# Designing a minibinder for a tRNA deaminase

Target, tRNA(adenine(34)) deaminase from Halorientalis persicus: MTGIDFDGFDHEAHMRAAFDLAREAAARGDEPFGSVLVRDDTVVMTESNRVNTESDIRRHPELDLAYRACNEFDPDERAEIVMYTSTEPCPMCAGGMARAGFEGVVYSVGGDEIAAFQGTEPSTRASEILDDTRVVGPVLNEEGRQIHDDFDW

Starting binder, 91 residues: NLFDDLEFLLDVLEHMIKHGANVSLKDVEDFYKDIVQLVDNNPGDYEEMKKELEDAFDDFFDEAEKNGGKASKSDLMFLYDQLEDIVDKYQ

In silico complex, binder last:
Amino acid sequence: MTGIDFDGFDHEAHMRAAFDLAREAAARGDEPFGSVLVRDDTVVMTESNRVNTESDIRRHPELDLAYRACNEFDPDERAEIVMYTSTEPCPMCAGGMARAGFEGVVYSVGGDEIAAFQGTEPSTRASEILDDTRVVGPVLNEEGRQIHDDFDW
Amino acid sequence: NLFDDLEFLLDVLEHMIKHGANVSLKDVEDFYKDIVQLVDNNPGDYEEMKKELEDAFDDFFDEAEKNGGKASKSDLMFLYDQLEDIVDKYQ
Repeated sequence: MTGIDFDGFDHEAHMRAAFDLAREAAARGDEPFGSVLVRDDTVVMTESNRVNTESDIRRHPELDLAYRACNEFDPDERAEIVMYTSTEPCPMCAGGMARAGFEGVVYSVGGDEIAAFQGTEPSTRASEILDDTRVVGPVLNEEGRQIHDDFDW
Repeated sequence: NLFDDLEFLLDVLEHMIKHGANVSLKDVEDFYKDIVQLVDNNPGDYEEMKKELEDAFDDFFDEAEKNGGKASKSDLMFLYDQLEDIVDKYQ
């Protein structure tokens, strides 16, 4: 498929970077979501929920990263990028990631698990929307779930 | 730019509809909230466009309610076409 060495990436280190961003959001009283973009096993972009001070309050760091990546990187560069995200992308985020053309996404906590925490119905799975993007999960699921167990939903 | 952001989100919606096996009313409702928030967060007088966007979503949800809380792929694509036309009108 693509020429990246996916299995050579430090998946756990990058997922823990996403967890750190989710915890930072939670500490501010925002919903605990964090995401990073990785190319050549190096973090190149990060996002978490932002507070009102920037007037860019989005529920979905995955979508924000997809949008920013489209502005910062060429299509060939984006095809080498893997997203690590604390939660499985919702359908809208998955659509944005498909438009960005990322090589893959690695998530910790599934959308069905998030729906259970929120008391809502599960959304369509990201793999049903991402045709050409690798979807891998759960990774470090228990650690990721702990962030949501600690959050006052 | 608001209109670049709106066009990106509409492209996302189109992809979601065409490729999502089970796009739900909740998925559309979440998308609606993001559109409204994007417009509200941009300075300028976009109240007329916002109302047209809101009306299109309201009509979509009203039809889905009449159909037992369900919407077909064609209903979703009709909504997309309306939103695209509205955004183009104010651009």

The target site offers nonpolar surface at I57, L63, Y67, P91 and M92, a glycine pair at G95 and G96, and charges including D56, R58, R99 and D131. The binder meets it with helix 1, helix 2 and the loop between them.

All structures here are computer models, and all outcomes are predictions drawn from them, not measurements. Substitutions are always in the binder, and each variant is compared with the baseline, the best design so far.

## Helix 1 and the glycine pair

Problem: What does D5H+L9N+V12N do to the starting design?

Solution: The modelled interaction gets much weaker, and no reliable pose emerges. Binder D5 had hydrogen-bonded to target Y67, L9 grazed target L63, and V12 rested on target M92, G95 and G96. Burying a polar asparagine there is plausibly costly, though the substitutions cannot be separated.

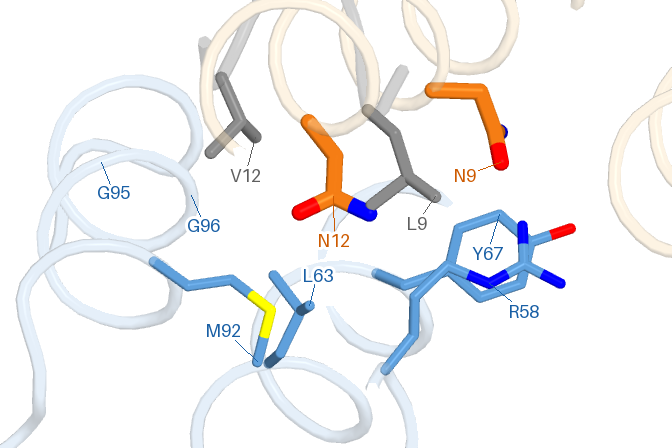
V12N and L9N near target L63, M92, G95 and G96, with old side chains gray, new ones orange and target residues blue. Dashes in these pictures mark polar contacts in a single prediction; the text follows the consensus of the predictions, so the two can differ.

Problem: How does V12N+G20L+D27T fare?

Solution: Again the modelled interaction is far weaker, with no dependable pose. Binder G20 had no steady contact, while D27 lay against target P91. Suspicion falls on V12N, common to both variants, without proof.

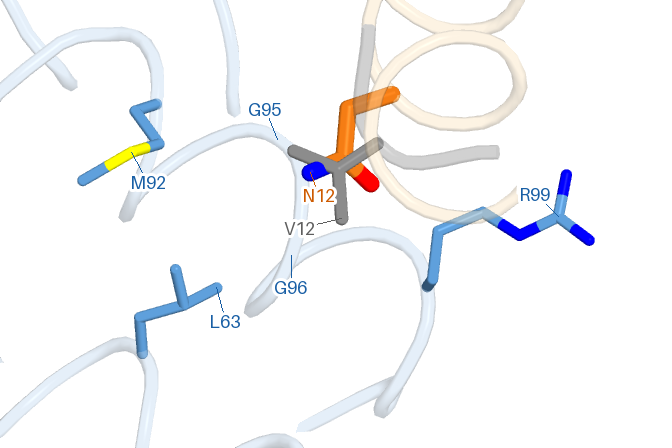
V12N with target M92, G95 and G96.

## Both helices and the connecting loop

Problem: What follows from N22H+V23L+D34V?

Solution: The modelled interaction gets stronger, and this variant becomes the baseline. Where binder D34 only brushed target H60 and M92, valine packs against target I57, R58 and M92. A nonpolar side chain probably suits this patch better than a carboxylate. Binder H22 keeps a backbone hydrogen bond to target T124 and adds one to E128, while L23 makes only light contact.

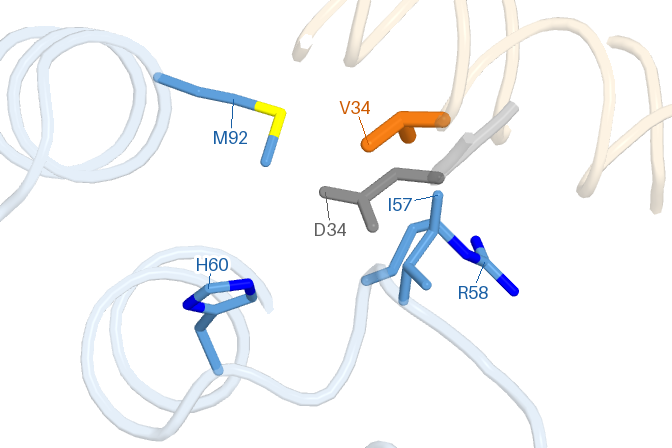
D34V among target I57, R58, H60 and M92.

Problem: What is the effect of V12A+N41D?

Solution: A much stronger modelled interaction results, and both substitutions are carried forward. Binder A12 touches just target G95, while binder F8 now also reaches target A66 and C70. The smaller side chain may let helix 1 settle closer. Binder D41 replaces a glancing contact at target S55 with a salt bridge to target R58, despite the like charge of target D56 nearby.

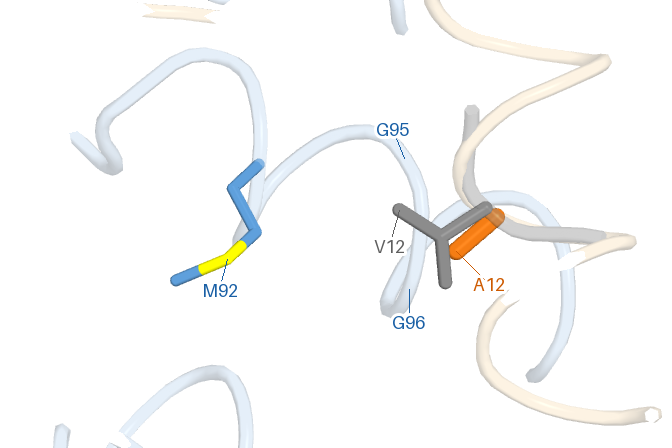
V12A facing target M92, G95 and G96.

Problem: How does D11P+L23V+D41S compare?

Solution: The modelled interaction weakens, so the baseline stays. Binder P11 still touches target R99 but cannot form the aspartate's salt bridge, and proline tends to disrupt helices. Binder V23 loses leucine's light contacts, and S41 gives up the salt bridge to target R58.

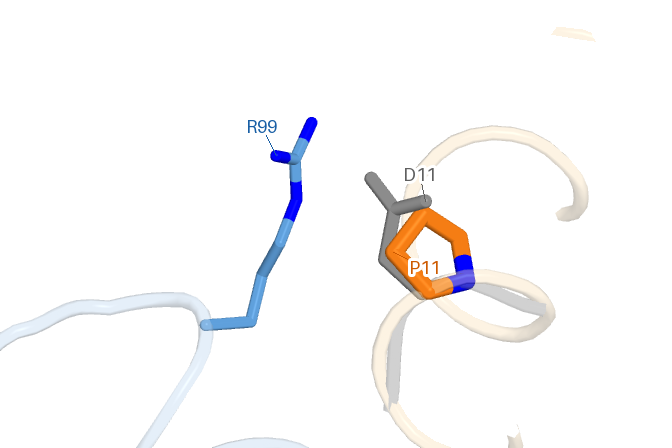
D11P beside target R99.

Problem: What happens with D27N+D41T?

Solution: The modelled interaction is essentially unchanged, and the baseline stands. Binder N27 lies on target P91 as aspartate did, while T41 only skims target R58. The salt bridge from position 41 thus seems dispensable, which points toward V12A for the earlier gain, unless N27 is compensating.

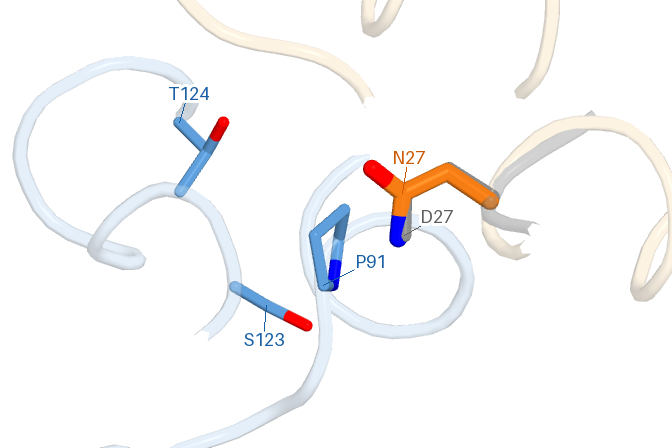
D27N near target P91, S123 and T124.

Problem: What does H22K+D27V+K33Y do?

Solution: It weakens the modelled interaction and is set aside. Binder K22 keeps the backbone bond to target T124, V27 stays on target P91, and Y33 stays on target I57. These contacts leave the decline unexplained.

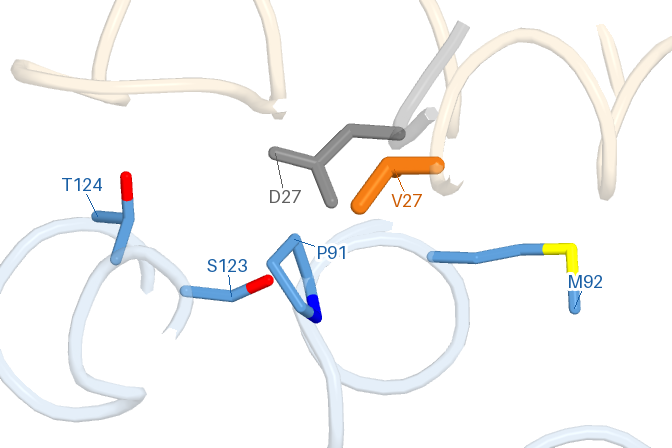
D27V near target P91, M92 and T124.

## The aromatic positions

Problem: What comes of D5L+F8N+F31Y?

Solution: The modelled interaction gets much weaker, and the variant is dropped. Binder F8 had spanned target L63, A66, Y67, C70, G96 and R99. Asparagine reaches only Y67 and R99, and its new hydrogen bond to R99 probably cannot replace the ring's packing. Binder L5 also loses aspartate's hold on target Y67, while Y31 remains on target M92.

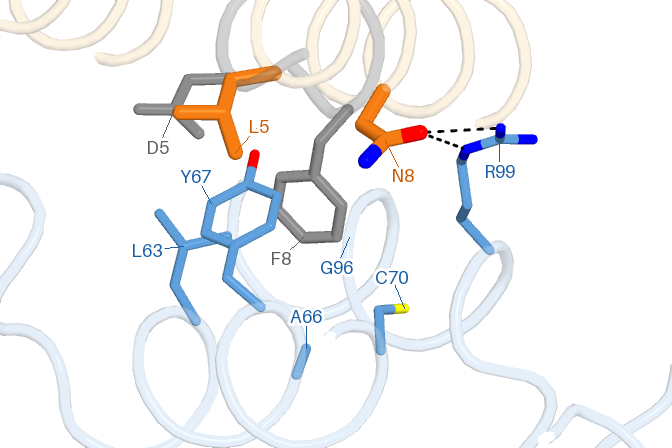
F8N and D5L with target L63, A66, Y67, C70 and R99.

## From the end of helix 1 into helix 2

Problem: How does H19Y+V34I perform?

Solution: The modelled interaction is weaker, leaving the baseline in place. Binder Y19 still meets target I129 and D131, and I34 keeps valine's partners. Binder D30 loses contact with target M92, perhaps because the added bulk shifts the fit.

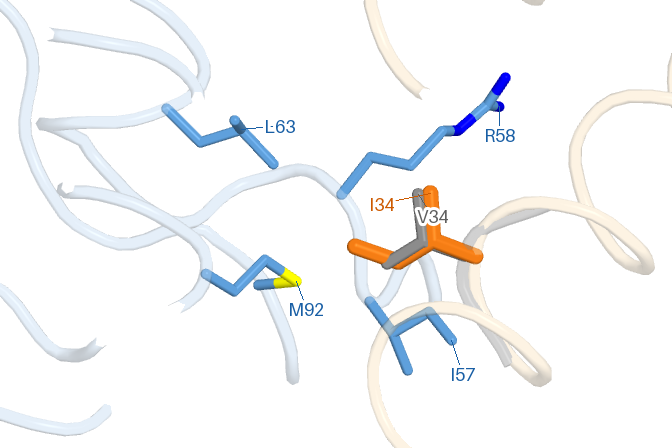
V34I among target I57, R58 and M92.

Problem: What does L23E+D27I+K33M bring?

Solution: It brings a far weaker modelled interaction and is discarded. Binder I27 and M33 retain contact with target P91 and I57, respectively. However, E23 finds no steady partner, and binder H22 loses its backbone bond to target T124. The new charge may unsettle the loop.

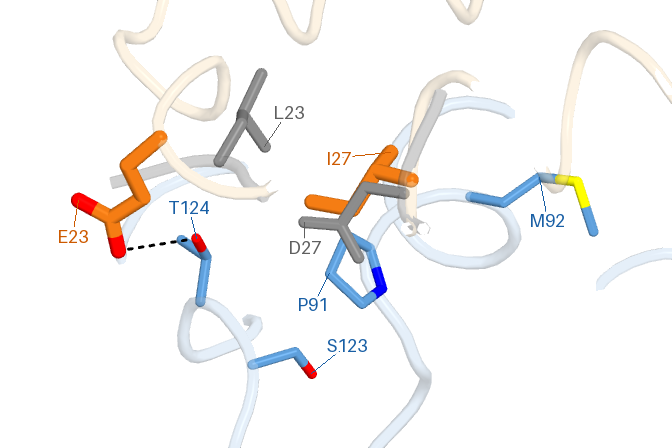
D27I and L23E near target P91, S123 and T124.

Problem: What is the outcome of M16F+D30N+D41E?

Solution: The modelled interaction weakens sharply, so nothing is kept. Binder F16 adds target I129 to methionine's contact with P91, yet binder F8 leaves target C70 and binder H19 leaves target D131. The rigid ring may displace helix 1. Binder N30 also loosens from target M92, while E41 preserves the salt bridge to target R58.

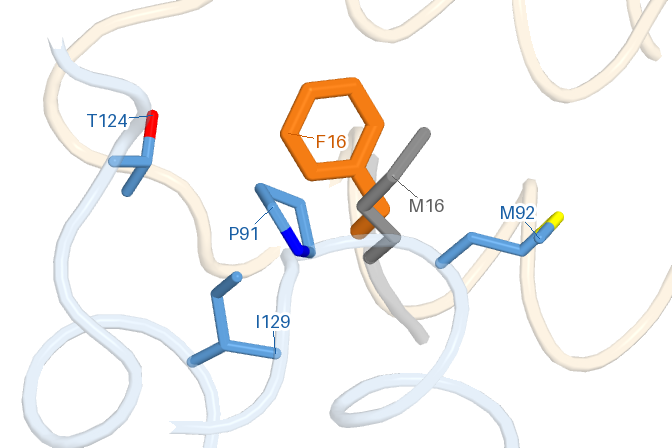
M16F with target P91, M92 and I129.

## The charged edges

Problem: How does H19R+L38T change matters?

Solution: The modelled interaction strengthens, giving a new baseline. Binder R19 keeps histidine's packing on target I129 and D131 and adds a salt bridge to D131, which neutral tyrosine could not offer. Binder T38 hydrogen-bonds to target R58, which leucine only grazed. Either substitution could contribute.

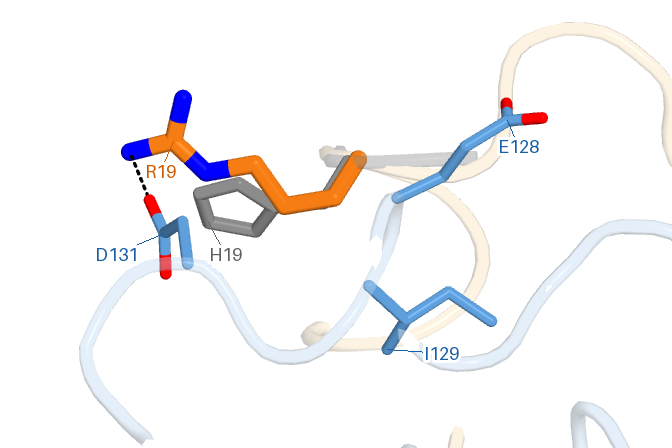
H19R beside target E128, I129 and D131.

Problem: What results from D30L+Q37R+E65D?

Solution: This variant has a stronger modelled interaction and becomes the baseline. Binder L30 covers target I57 as well as M92, a natural fit for leucine. Binder R37 keeps glutamine's hydrogen bond to the target S55 backbone, loses the one to I57, and forms a salt bridge with target D56. That pairing may offset the like charge of target R58 and the loss of binder T38's hydrogen bond. Position 65 has no steady target contact before or after.

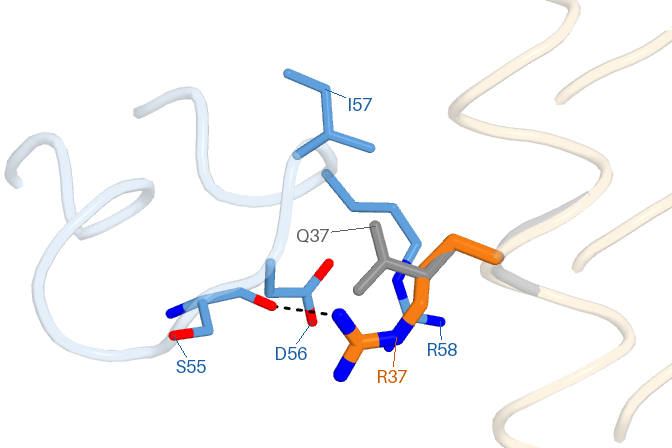
Q37R with target S55, D56, I57 and R58.

## The nonpolar faces of the helices

Problem: What does L30V+K33E do?

Solution: The modelled interaction gets weaker, and the baseline holds. The shorter binder V30 reaches only target M92, and binder V34 also loses target I57. Binder E33 packs on I57 more than lysine did, but a charged side chain is probably a poor replacement for that nonpolar cover.

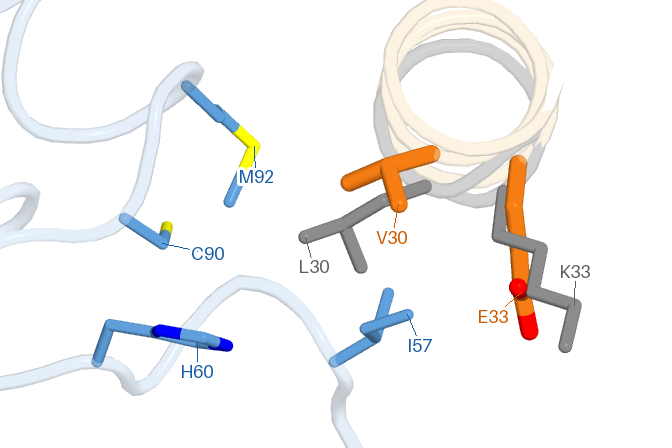
L30V and K33E near target I57, H60 and M92.

Problem: How does F8Y+A12T+F31Y fare?

Solution: A much weaker modelled interaction follows, and the variant is rejected. Binder Y8 hydrogen-bonds to the backbone of target Y67 but loses target L63, A66, C70 and G96. Binder T12 extends from target G95 to G96 and R99, while binder H15 loses G95 and R99. Extra bulk and hydroxyl groups may lift helix 1 away. Binder Y31 stays on target M92, though it cannot be cleared, having appeared in both sharp declines involving position 8.

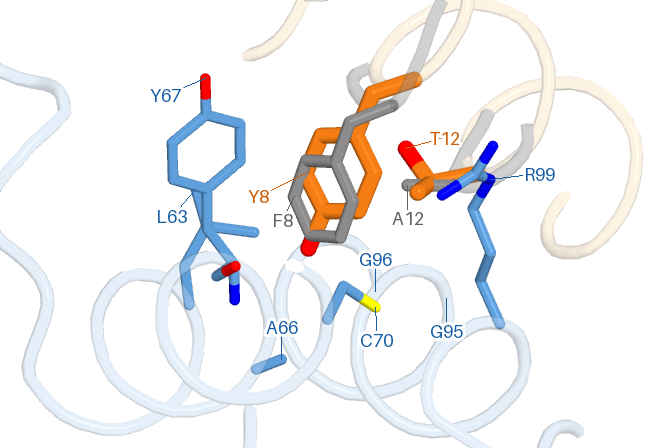
F8Y and A12T with target L63, Y67, G95, G96 and R99.

## The whole interface

The best design combines V12A+H19R+N22H+V23L+D30L+D34V+Q37R+L38T+N41D+E65D. Its modelled interaction is far stronger than the starting design's, and its interface is predicted with confidence.

Final binder: NLFDDLEFLLDALEHMIKRGAHLSLKDVELFYKVIVRTVDDNPGDYEEMKKELEDAFDDFFDEADKNGGKASKSDLMFLYDQLEDIVDKYQ

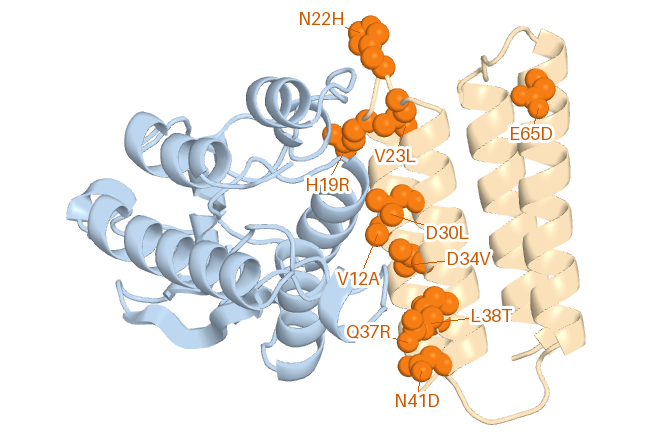
The final complex, with the target pale blue, the binder pale orange and side chains that differ from the start as orange spheres.

Since substitutions came in groups, the preferences at single positions are inferences. On helix 1, the predictions favor phenylalanine at 8 against target L63, A66, Y67 and C70, a small alanine at 12 over target G95, and flexible methionine at 16 on target P91. On helix 2, they favor nonpolar L30, F31 and V34 around target I57 and M92.

At the edges, they favor complementary partners: binder D5 with target Y67, D11 with target R99, R19 with target D131, and R37 with target D56. The binder loop holds target T124 and E128 through backbone hydrogen bonds, while position 41 appears more tolerant.

The predictions argue against polar side chains at 8 and 12, proline at 11, added bulk at 16 or 34, an acid at 23, and valine in place of leucine at 30.